Substitutions in an antibody Fv against a Pseudomonas TUDOR domain protein

The surface covered by this antibody Fv was made mostly of loops, with small parts of strand and helix, and it mixed charged side chains with nonpolar ones. It belonged to the hypervirulence associated protein TUDOR domain-containing protein of the Pseudomonas syringae group. All complexes described here were modeled, and the binding outcomes are predictions drawn from them, not measurements.

Target sequence: MTTAFKVGDAVRWNSEAGEIHGKVTKVHVKDVEFMGKQRPASKDEPQFEVKSDKTGHLAMHHAEALKRA

Starting design: VH: EVQLVESGGGLVQPGGSLRLSCAASGFTLSDGQTNWVRQAPGKGLEWVGEIIISKLFETTHYAESVKGRFTISRDDSKNSLYLQMNSLKTEDTAVYYCARRPIRRGGKRIPGDNKAPWGQGTTVTVSS VL: DIVMTQTPLSLSVTPGQPASISCKSSQSVVDSKGFNHLNWVLQKPGQSPQRLIYEASNRDSGVPDRFSGSGSGTDFTLKISRVEAEDVGVYYCMQDLGDNTFGQGTKLEIK

Backbone model:
């Protein structure tokens, strides 16, 4: 069963260091600068800002790259 | 034929609460973008907020003037959205519309999803 | 917020004559794929709003071809080549790139 992701949801995603667990902190529906780079975002293809539970490190992913924790 | 119908408007005192409904027919709200827009008497249109729904995500966004007081939610079993309005002020007096915006997938409009219906509106009056 | 400024705010037109409404945004309303998130909405007297134009220049189904939209980036125009009595109402531009914002509206009346 697929549940739609939203702010506050517990999620996991892949990094070079392996699978990361964290939470959705923001949903961007407009282009945004993130860590010095422009990241495309739109209402049709939003970007999810996520924060690692373990390290507090921020990342940004489309919904398709996220899995429910 | 696609249609949106608002309901739940009425007279309420300042500080009160009211829940508006937006019921869809002829399409489902579970994959698309829906806005709440209001119009104070004799004034122009003002965006209130939106809900964007897909199989993968759901997100809500609000105008600064209502943030923290208004909440959009959905009930898929009734193909409906709700606007919960709390801590109402006299400046919230308006006709409230819901309006659909079609989505793009892969840069293209979905066939048959070019319609952008507006409801007929429901009136909220906030007055002592 | 992106501010939308319409000019003129009121327009009185003899039937059969053209009309033109300008809309300027405080920031570009073009997304990374090149689409202009600019819409034109008409509210006829006593009616709910209806969208006429999306993505700056595309007419919605059923909108007469005397309506045309143009422009890109921050400067947009709605033109009516020959105004008819049924065109009376208030015209709004609206951007939906992020949080939506409407222009002030332009009231079109028949002279």
């Amino acid at each position: 069963m697929t549940t739609a992701f939203k702010v506050g949801d517990a999620v996991r995603w892949n990094s070079e260091a392996g699978e990361i667990h964290g939470k959705v902190t923001k949903v961007h529906v407009k282009d945004v600068e993130f860590m010095g780079k422009q990241r495309p975002a739109s209402k049709d293809e939003p970007q999810f800002e996520v924060k690692s539970d373990k390290t507090g490190h921020l990342a940004m992913h489309h919904a398709e790259a996220l899995k429910r924790a | 034929e696609v249609q949106l119908v608002e309901s739940g408007g009425g007279l309420v005192q300042p500080g009160g609460s009211l829940r508006l409904s937006c019921a869809a027919s002829g399409f489902t709200l579970s994959d698309g973008q829906t806005n709440w827009v209001r119009q104070a008497p004799g004034k122009g249109l003002e965006w209130v907020g939106e809900i964007i729904i897909s199989k993968l995500f759901e997100t809500t966004h609000y105008a600064e003037s209502v943030k923290g007081r208004f909440t959009i939610s959905r009930d898929d079993s009734k193909n409906s959205l709700y606007l919960q309005m709390n801590s109402l002020k006299t400046e919230d007096t308006a006709v409230y519309y819901c309006a659909r915006r079609p989505i793009r997938r892969g840069g293209k409009r979905i066939p048959g999803d070019n319609k952008a219906p507006w409801g007929q509106g429901t009136t909220v009056t906030v007055s002592s | 917020d992106i501010v939308m400024t319409q000019t003129p705010l009121s327009l009185s037109v003899t039937p059969g004559q053209p009309a033109s409404i300008s809309c300027k945004s405080s920031q570009s309303v073009v997304d990374s794929k090149g689409f202009n998130h600019l819409n034109w909405v008409l509210q006829k007297p006593g009616q709910s709003p209806q969208r006429l134009i999306y993505e700056a220049s595309n007419r919605d189904s059923g909108v007469p071809d005397r309506f045309s939209g143009s422009g890109s980036g921050t400067d947009f125009t709605l033109k009516i080549s020959r105004v008819e009595a049924e065109d009376v109402g208030v015209y709004y531009c609206m951007q939906d790139l992020g949080d939506n914002t409407f222009g002030q509206g332009t009231k079109l009346e028949i002279k």

Numbering runs sequentially along each chain and follows no antibody scheme. In the starting model, target K43 formed a salt bridge with VH E50, lay against VH I52 and hydrogen bonded with CDR-L3, while VH Q33 hydrogen bonded to target D44. CDR-H2 paired with the backbone of target F5, and VH T59 and H61 rested on target V27 and V29, respectively. Each mutant was made from the running best, initially this design, and compared with it.

The first mutant was VH K55V/I103P. VH K55, in CDR-H2, had grazed target T3 and A4, and VH I103, in CDR-H3, had grazed target D44. As I read the prediction, the pair was a non-event for binding. The valine stayed near target A4 and the proline near target D44, both in marginal contact. Either substitution could have mattered little, or their effects could have cancelled. Neither was kept.

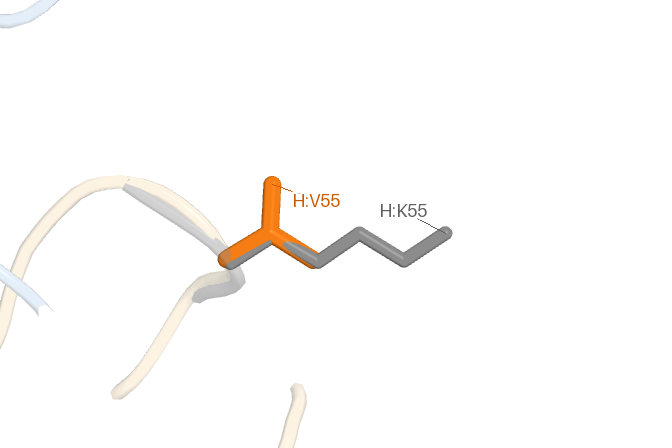
VH K55V is shown with the old side chain gray and the new one orange; target residues, blue in close-ups, are too distant to be drawn here. Throughout, dashed lines are the polar contacts of just the one model drawn; a bond that most other predictions lack is treated as absent in the text.

VH S54F replaced a CDR-H2 serine that had only brushed target A4. When modeled, it appeared to impair binding. The mutant could not be placed reliably on the target, so a lack of room for the ring is only a guess.

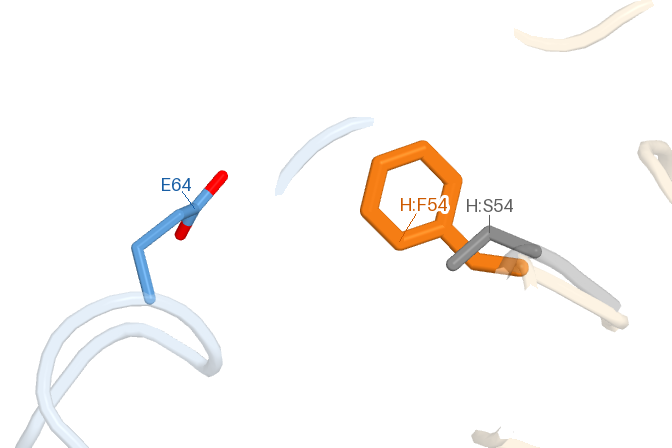
VH S54F is laid onto the earlier design's pose beside target E64.

VL K33S/N100D altered a CDR-L1 lysine that had formed a salt bridge with target E45 and a CDR-L3 asparagine that had hydrogen bonded to target K43. Carrying both, the binder formed a weaker predicted interaction than the running best. No dependable pose emerged. An aspartate near a lysine looks attractive, but burying a charge can cost more than the pairing returns, and removal of the VL lysine may also have contributed.

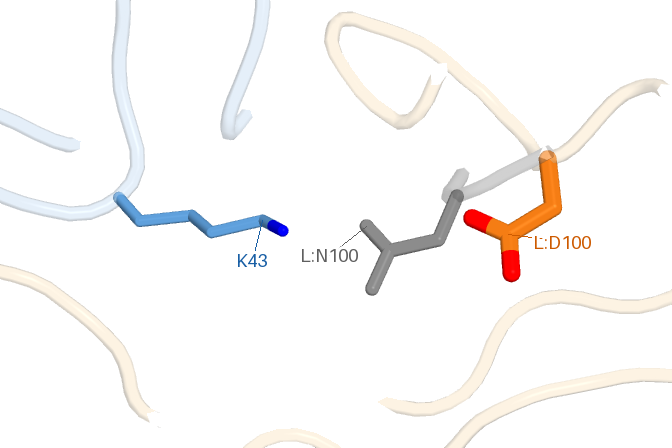
VL N100D is shown with target K43.

VL S32K/G98K added lysines to CDR-L1 and CDR-L3. The serine had skimmed target D31 and P40, and the glycine had made a backbone hydrogen bond to target K43. The binder ended up binding worse in the prediction, with its position uncertain. Repulsion from target K30 and K43 is a plausible cause, though the substitutions were not tested apart.

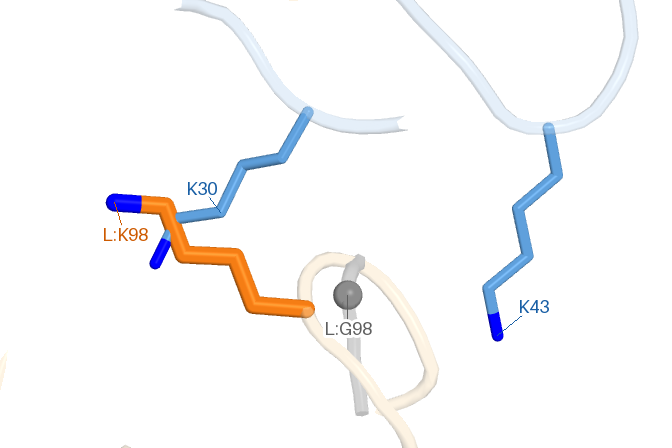
VL G98K is laid onto the earlier design's pose with target K30 and K43.

VH I52W/K55N changed two CDR-H2 residues: the isoleucine that had lain against target K43 and the lysine at the fringe of target T3 and A4. I read this as a predicted loss for binding. The model settled on no trustworthy arrangement. Tryptophan may have been too large for the crowded surroundings of target K43, but the asparagine cannot be cleared.

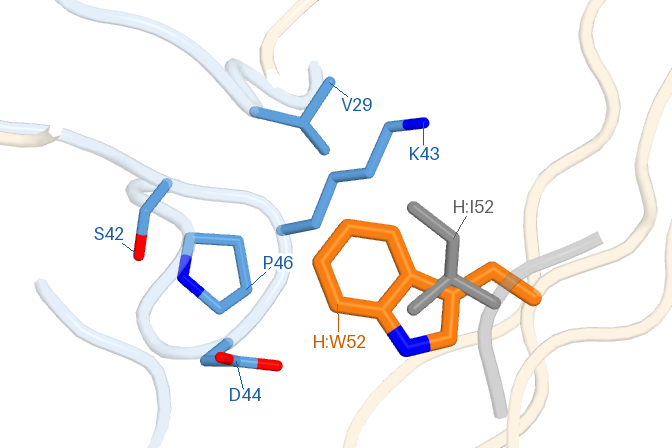
VH I52W is shown among target V29, S42, K43, D44 and P46.

VL K33R/L97Y replaced the lysine paired with target E45 and a CDR-L3 leucine that had only lightly touched target V29, K30 and K43. In the model, the pair appeared to enhance binding, and this mutant became the running best. The tyrosine packed against target K30 and hydrogen bonded to target D31, while the arginine merely brushed target S42. A ring can lie along a lysine's methylene groups while its hydroxyl reaches a nearby carboxylate. That may explain the gain, although this comparison could not divide the credit.

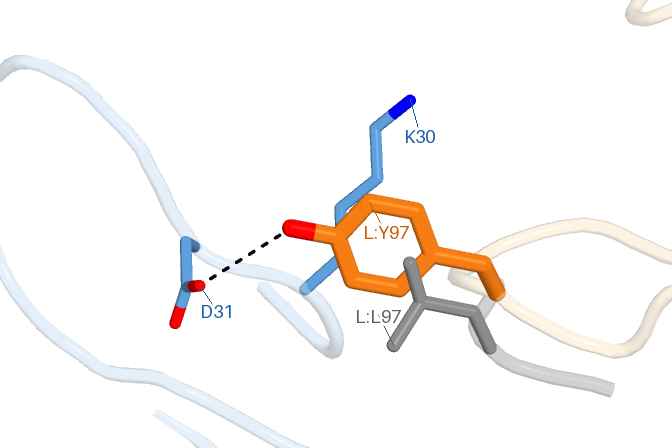
VL L97Y is shown with target K30 and D31.

Next came VH L56V with VL G98D. The CDR-H2 leucine had covered target A63 and E64 while its backbone bonded to that of target F5, and the glycine had made its backbone bond to target K43. With these substitutions, the computed interaction was weaker than that of the running best. The valine kept the backbone bond and target A63 but lost target E64. The aspartate gave up the bond to target K43 for packing and a salt bridge with target K30. VH K55 also gained a backbone bond to target T3, and VH F57 reached target V27. Apparently the new contacts were worth less than those surrendered.

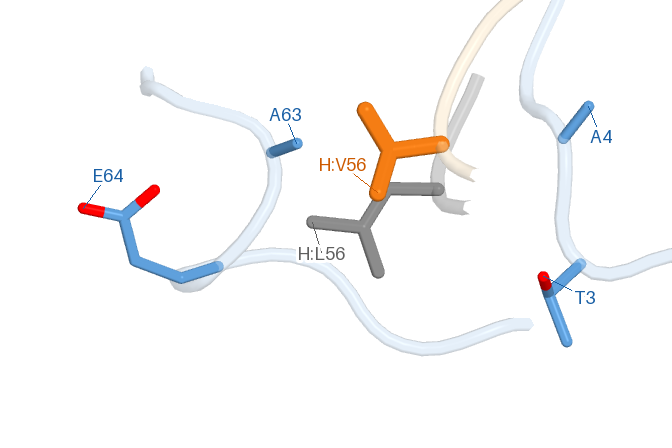
VH L56V is shown with target T3, A4, A63 and E64.

VH L56Y changed only that leucine over target A63 and E64. Here the binder was predicted to end up binding worse. Tyrosine retained both packing partners and the backbone bond to target F5, so the contacts did not explain the result. A flat ring may simply have fitted less well.

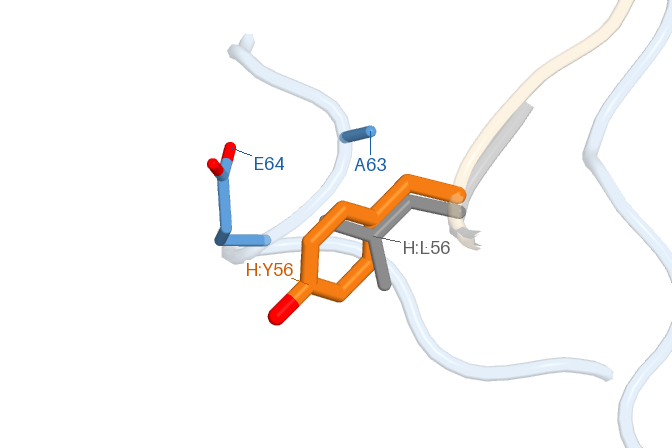
VH L56Y is shown with target A63 and E64.

VH I103P was then made alone, replacing the isoleucine at the edge of target D44. By my reading, it was a predicted gain for binding, and it joined the running best. Proline touched target D44 just as lightly, so the contacts offered no explanation. It may have steadied CDR-H3 by restricting the backbone. If so, that benefit had been masked by VH K55V in the first mutant or depended on the VL substitutions adopted since.

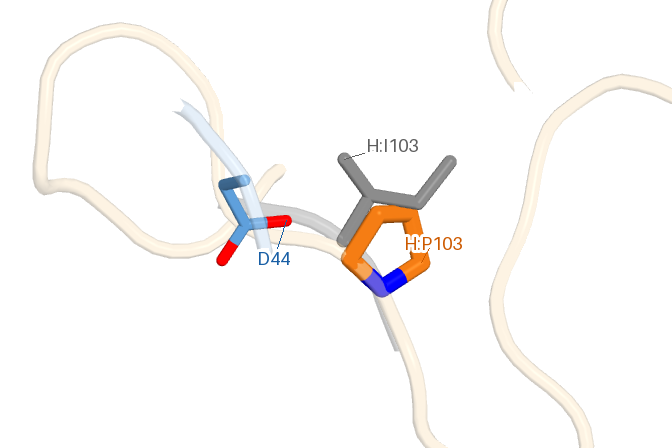
VH I103P is shown with target D44.

VL Y97F removed the hydroxyl from the tyrosine that had lain on target K30 and bonded to target D31. The modeled substitution appeared to impair binding. Phenylalanine preserved the packing but lost the hydrogen bond. Because so little else changed, this was good evidence that the hydroxyl mattered in the model.

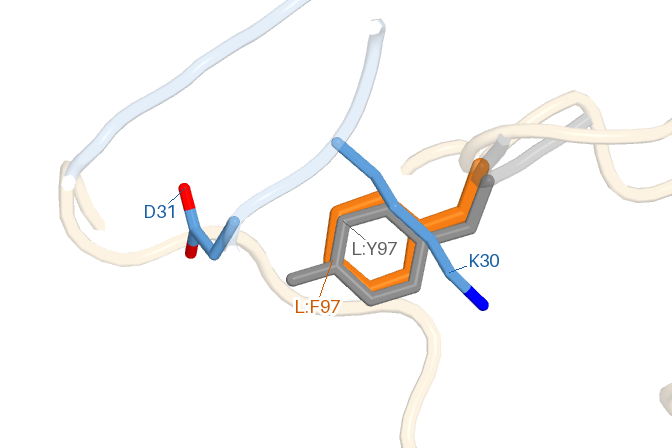
VL Y97F is shown with target K30 and D31.

VH S54R with VL N100H enlarged both the serine near target A4 and the asparagine bonded to target K43. Carrying them, the binder formed a far weaker predicted interaction than the running best. The arginine packed against target D44 and bonded to its backbone, and the histidine still bonded to target K43, but VH E50 no longer packed against that lysine. Extra bulk from either substitution may have distorted the pocket around it.

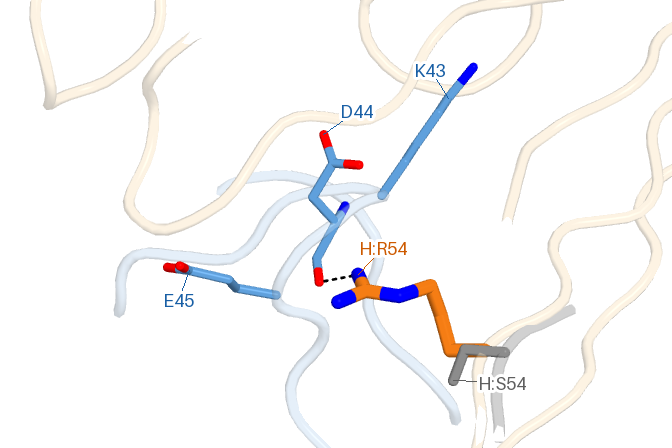
VH S54R is shown with target K43, D44 and E45.

VH L56F returned to the leucine covering target A63 and E64. With this substitution, the binder ended up with worse computed binding. The backbone bond to target F5 survived, but both packing contacts disappeared. Since valine and tyrosine had also fallen short, the site seemed to prefer the reach and shape of leucine.

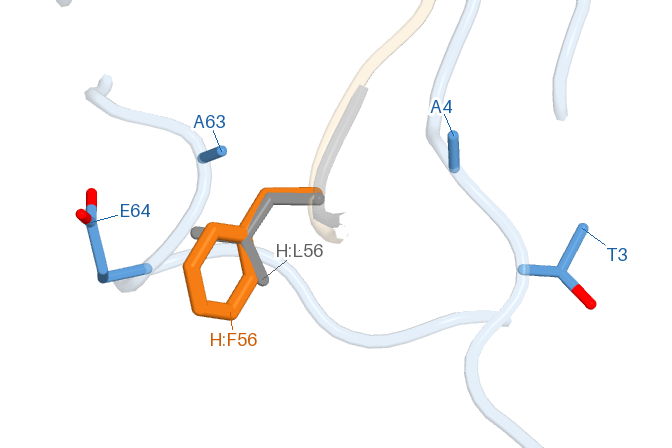
VH L56F is shown with target T3, A4, A63 and E64.

VH G107R replaced a CDR-H3 glycine that had just reached target E45. I took the prediction as a non-event for binding, and the running best stood. The arginine found no steady partner, while VH R104 lost its packing with target D44 and VH G106 its backbone bond to target E45. Those contacts may have been of modest value.

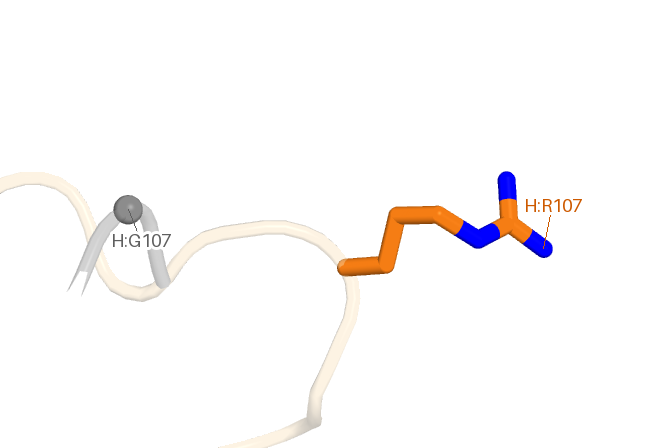
VH G107R is shown with the old binder laid onto the new pose and no target residue near enough to draw.

VH R104L with VL D96E changed a CDR-H3 arginine that had packed against target D44 and made a backbone bond to it, and a CDR-L3 aspartate with a backbone bond to target K43. Modeled together, they appeared to impair binding. The new residues kept these contacts, and only the VH G106 bond to target E45 was lost. That bond had vanished harmlessly in the previous mutant, so another cause seems likelier, perhaps the removal of positive charge near target D44 and E45.

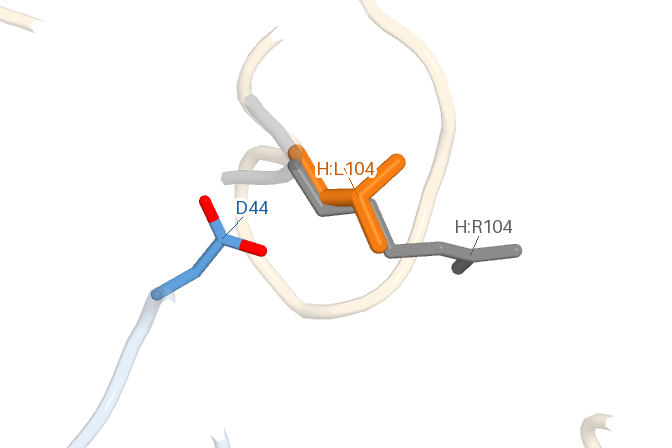
VH R104L is shown with target D44.

VH F57Y added a hydroxyl to the CDR-H2 ring that had rested on target P46 and F48. Carrying it, the binder formed a stronger predicted interaction than the running best, and the substitution was kept. Tyrosine held both contacts and also packed against target F5 and A63, although the VH G106 bond to target E45 was again lost. The hydroxyl showed no hydrogen bond to the target, so fuller coverage of this nonpolar patch is the likelier reason.

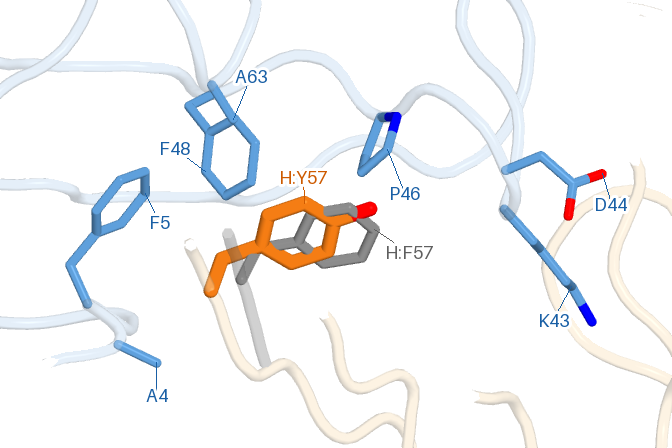
VH F57Y is shown among target A4, F5, K43, D44, P46, F48 and A63.

VH E58K with VL D31M removed two acidic side chains. The CDR-H2 glutamate had paired backbone to backbone with target F5, and the CDR-L1 aspartate had grazed the target's own D31. The binder was predicted to end up binding far worse, and no reliable complex was obtained. The new lysine may have repelled target K6, or the methionine may have disturbed CDR-L1.

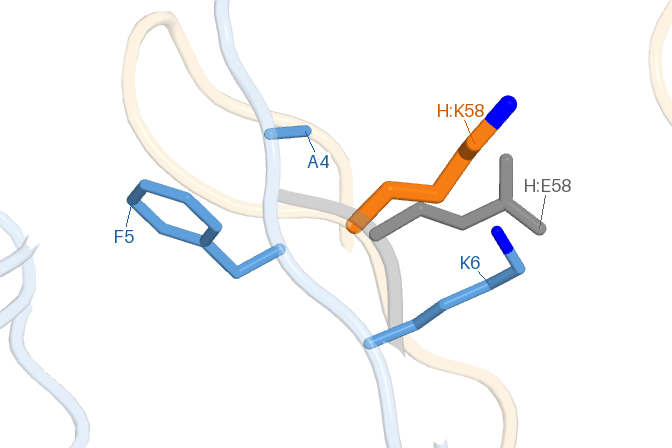
VH E58K is shown with target A4, F5 and K6.

The overall best design carried VH F57Y/I103P and VL K33R/L97Y. Its predicted binding was far better than that of the start, and its interface was modeled with confidence. In that model, VL R33 formed a salt bridge with target E45, VH R101 formed one with target D44, and VL S32 hydrogen bonded to target D31.

Final design: VH: EVQLVESGGGLVQPGGSLRLSCAASGFTLSDGQTNWVRQAPGKGLEWVGEIIISKLYETTHYAESVKGRFTISRDDSKNSLYLQMNSLKTEDTAVYYCARRPPRRGGKRIPGDNKAPWGQGTTVTVSS VL: DIVMTQTPLSLSVTPGQPASISCKSSQSVVDSRGFNHLNWVLQKPGQSPQRLIYEASNRDSGVPDRFSGSGSGTDFTLKISRVEAEDVGVYYCMQDYGDNTFGQGTKLEIK

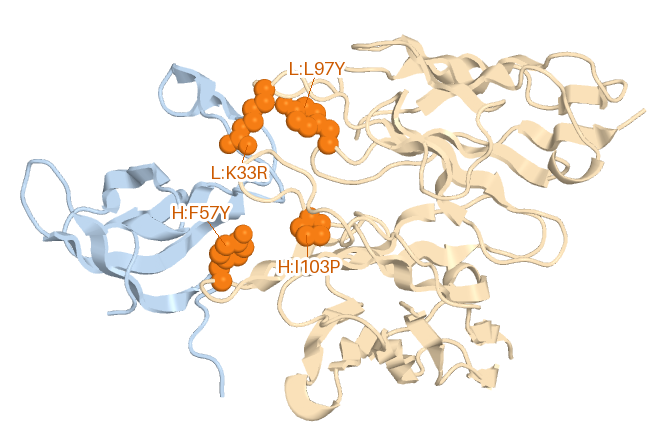
The final complex is shown with the target pale blue, the binder pale orange and the side chains that differ from the start as orange spheres.

Taken together, the predictions favored a binder that enclosed target K43 with an acid at VH 50, an aliphatic side chain at VH 52, glycine at VL 98 and asparagine at VL 100, while offering positive charges to target D44 and E45. They favored tyrosine at VH 57 for the nonpolar patch, and tyrosine at VL 97 for both packing on target K30 and bonding to target D31. Leucine suited VH 56, whose backbone joined that of VH 58 in pairing with target F5, and proline suited VH 103 in the improved background. They disfavored aromatic rings at VH 56 and bulk at VH 54. With less certainty, because those substitutions came in pairs, they also argued against crowding target K43 or placing lysines near the target's own.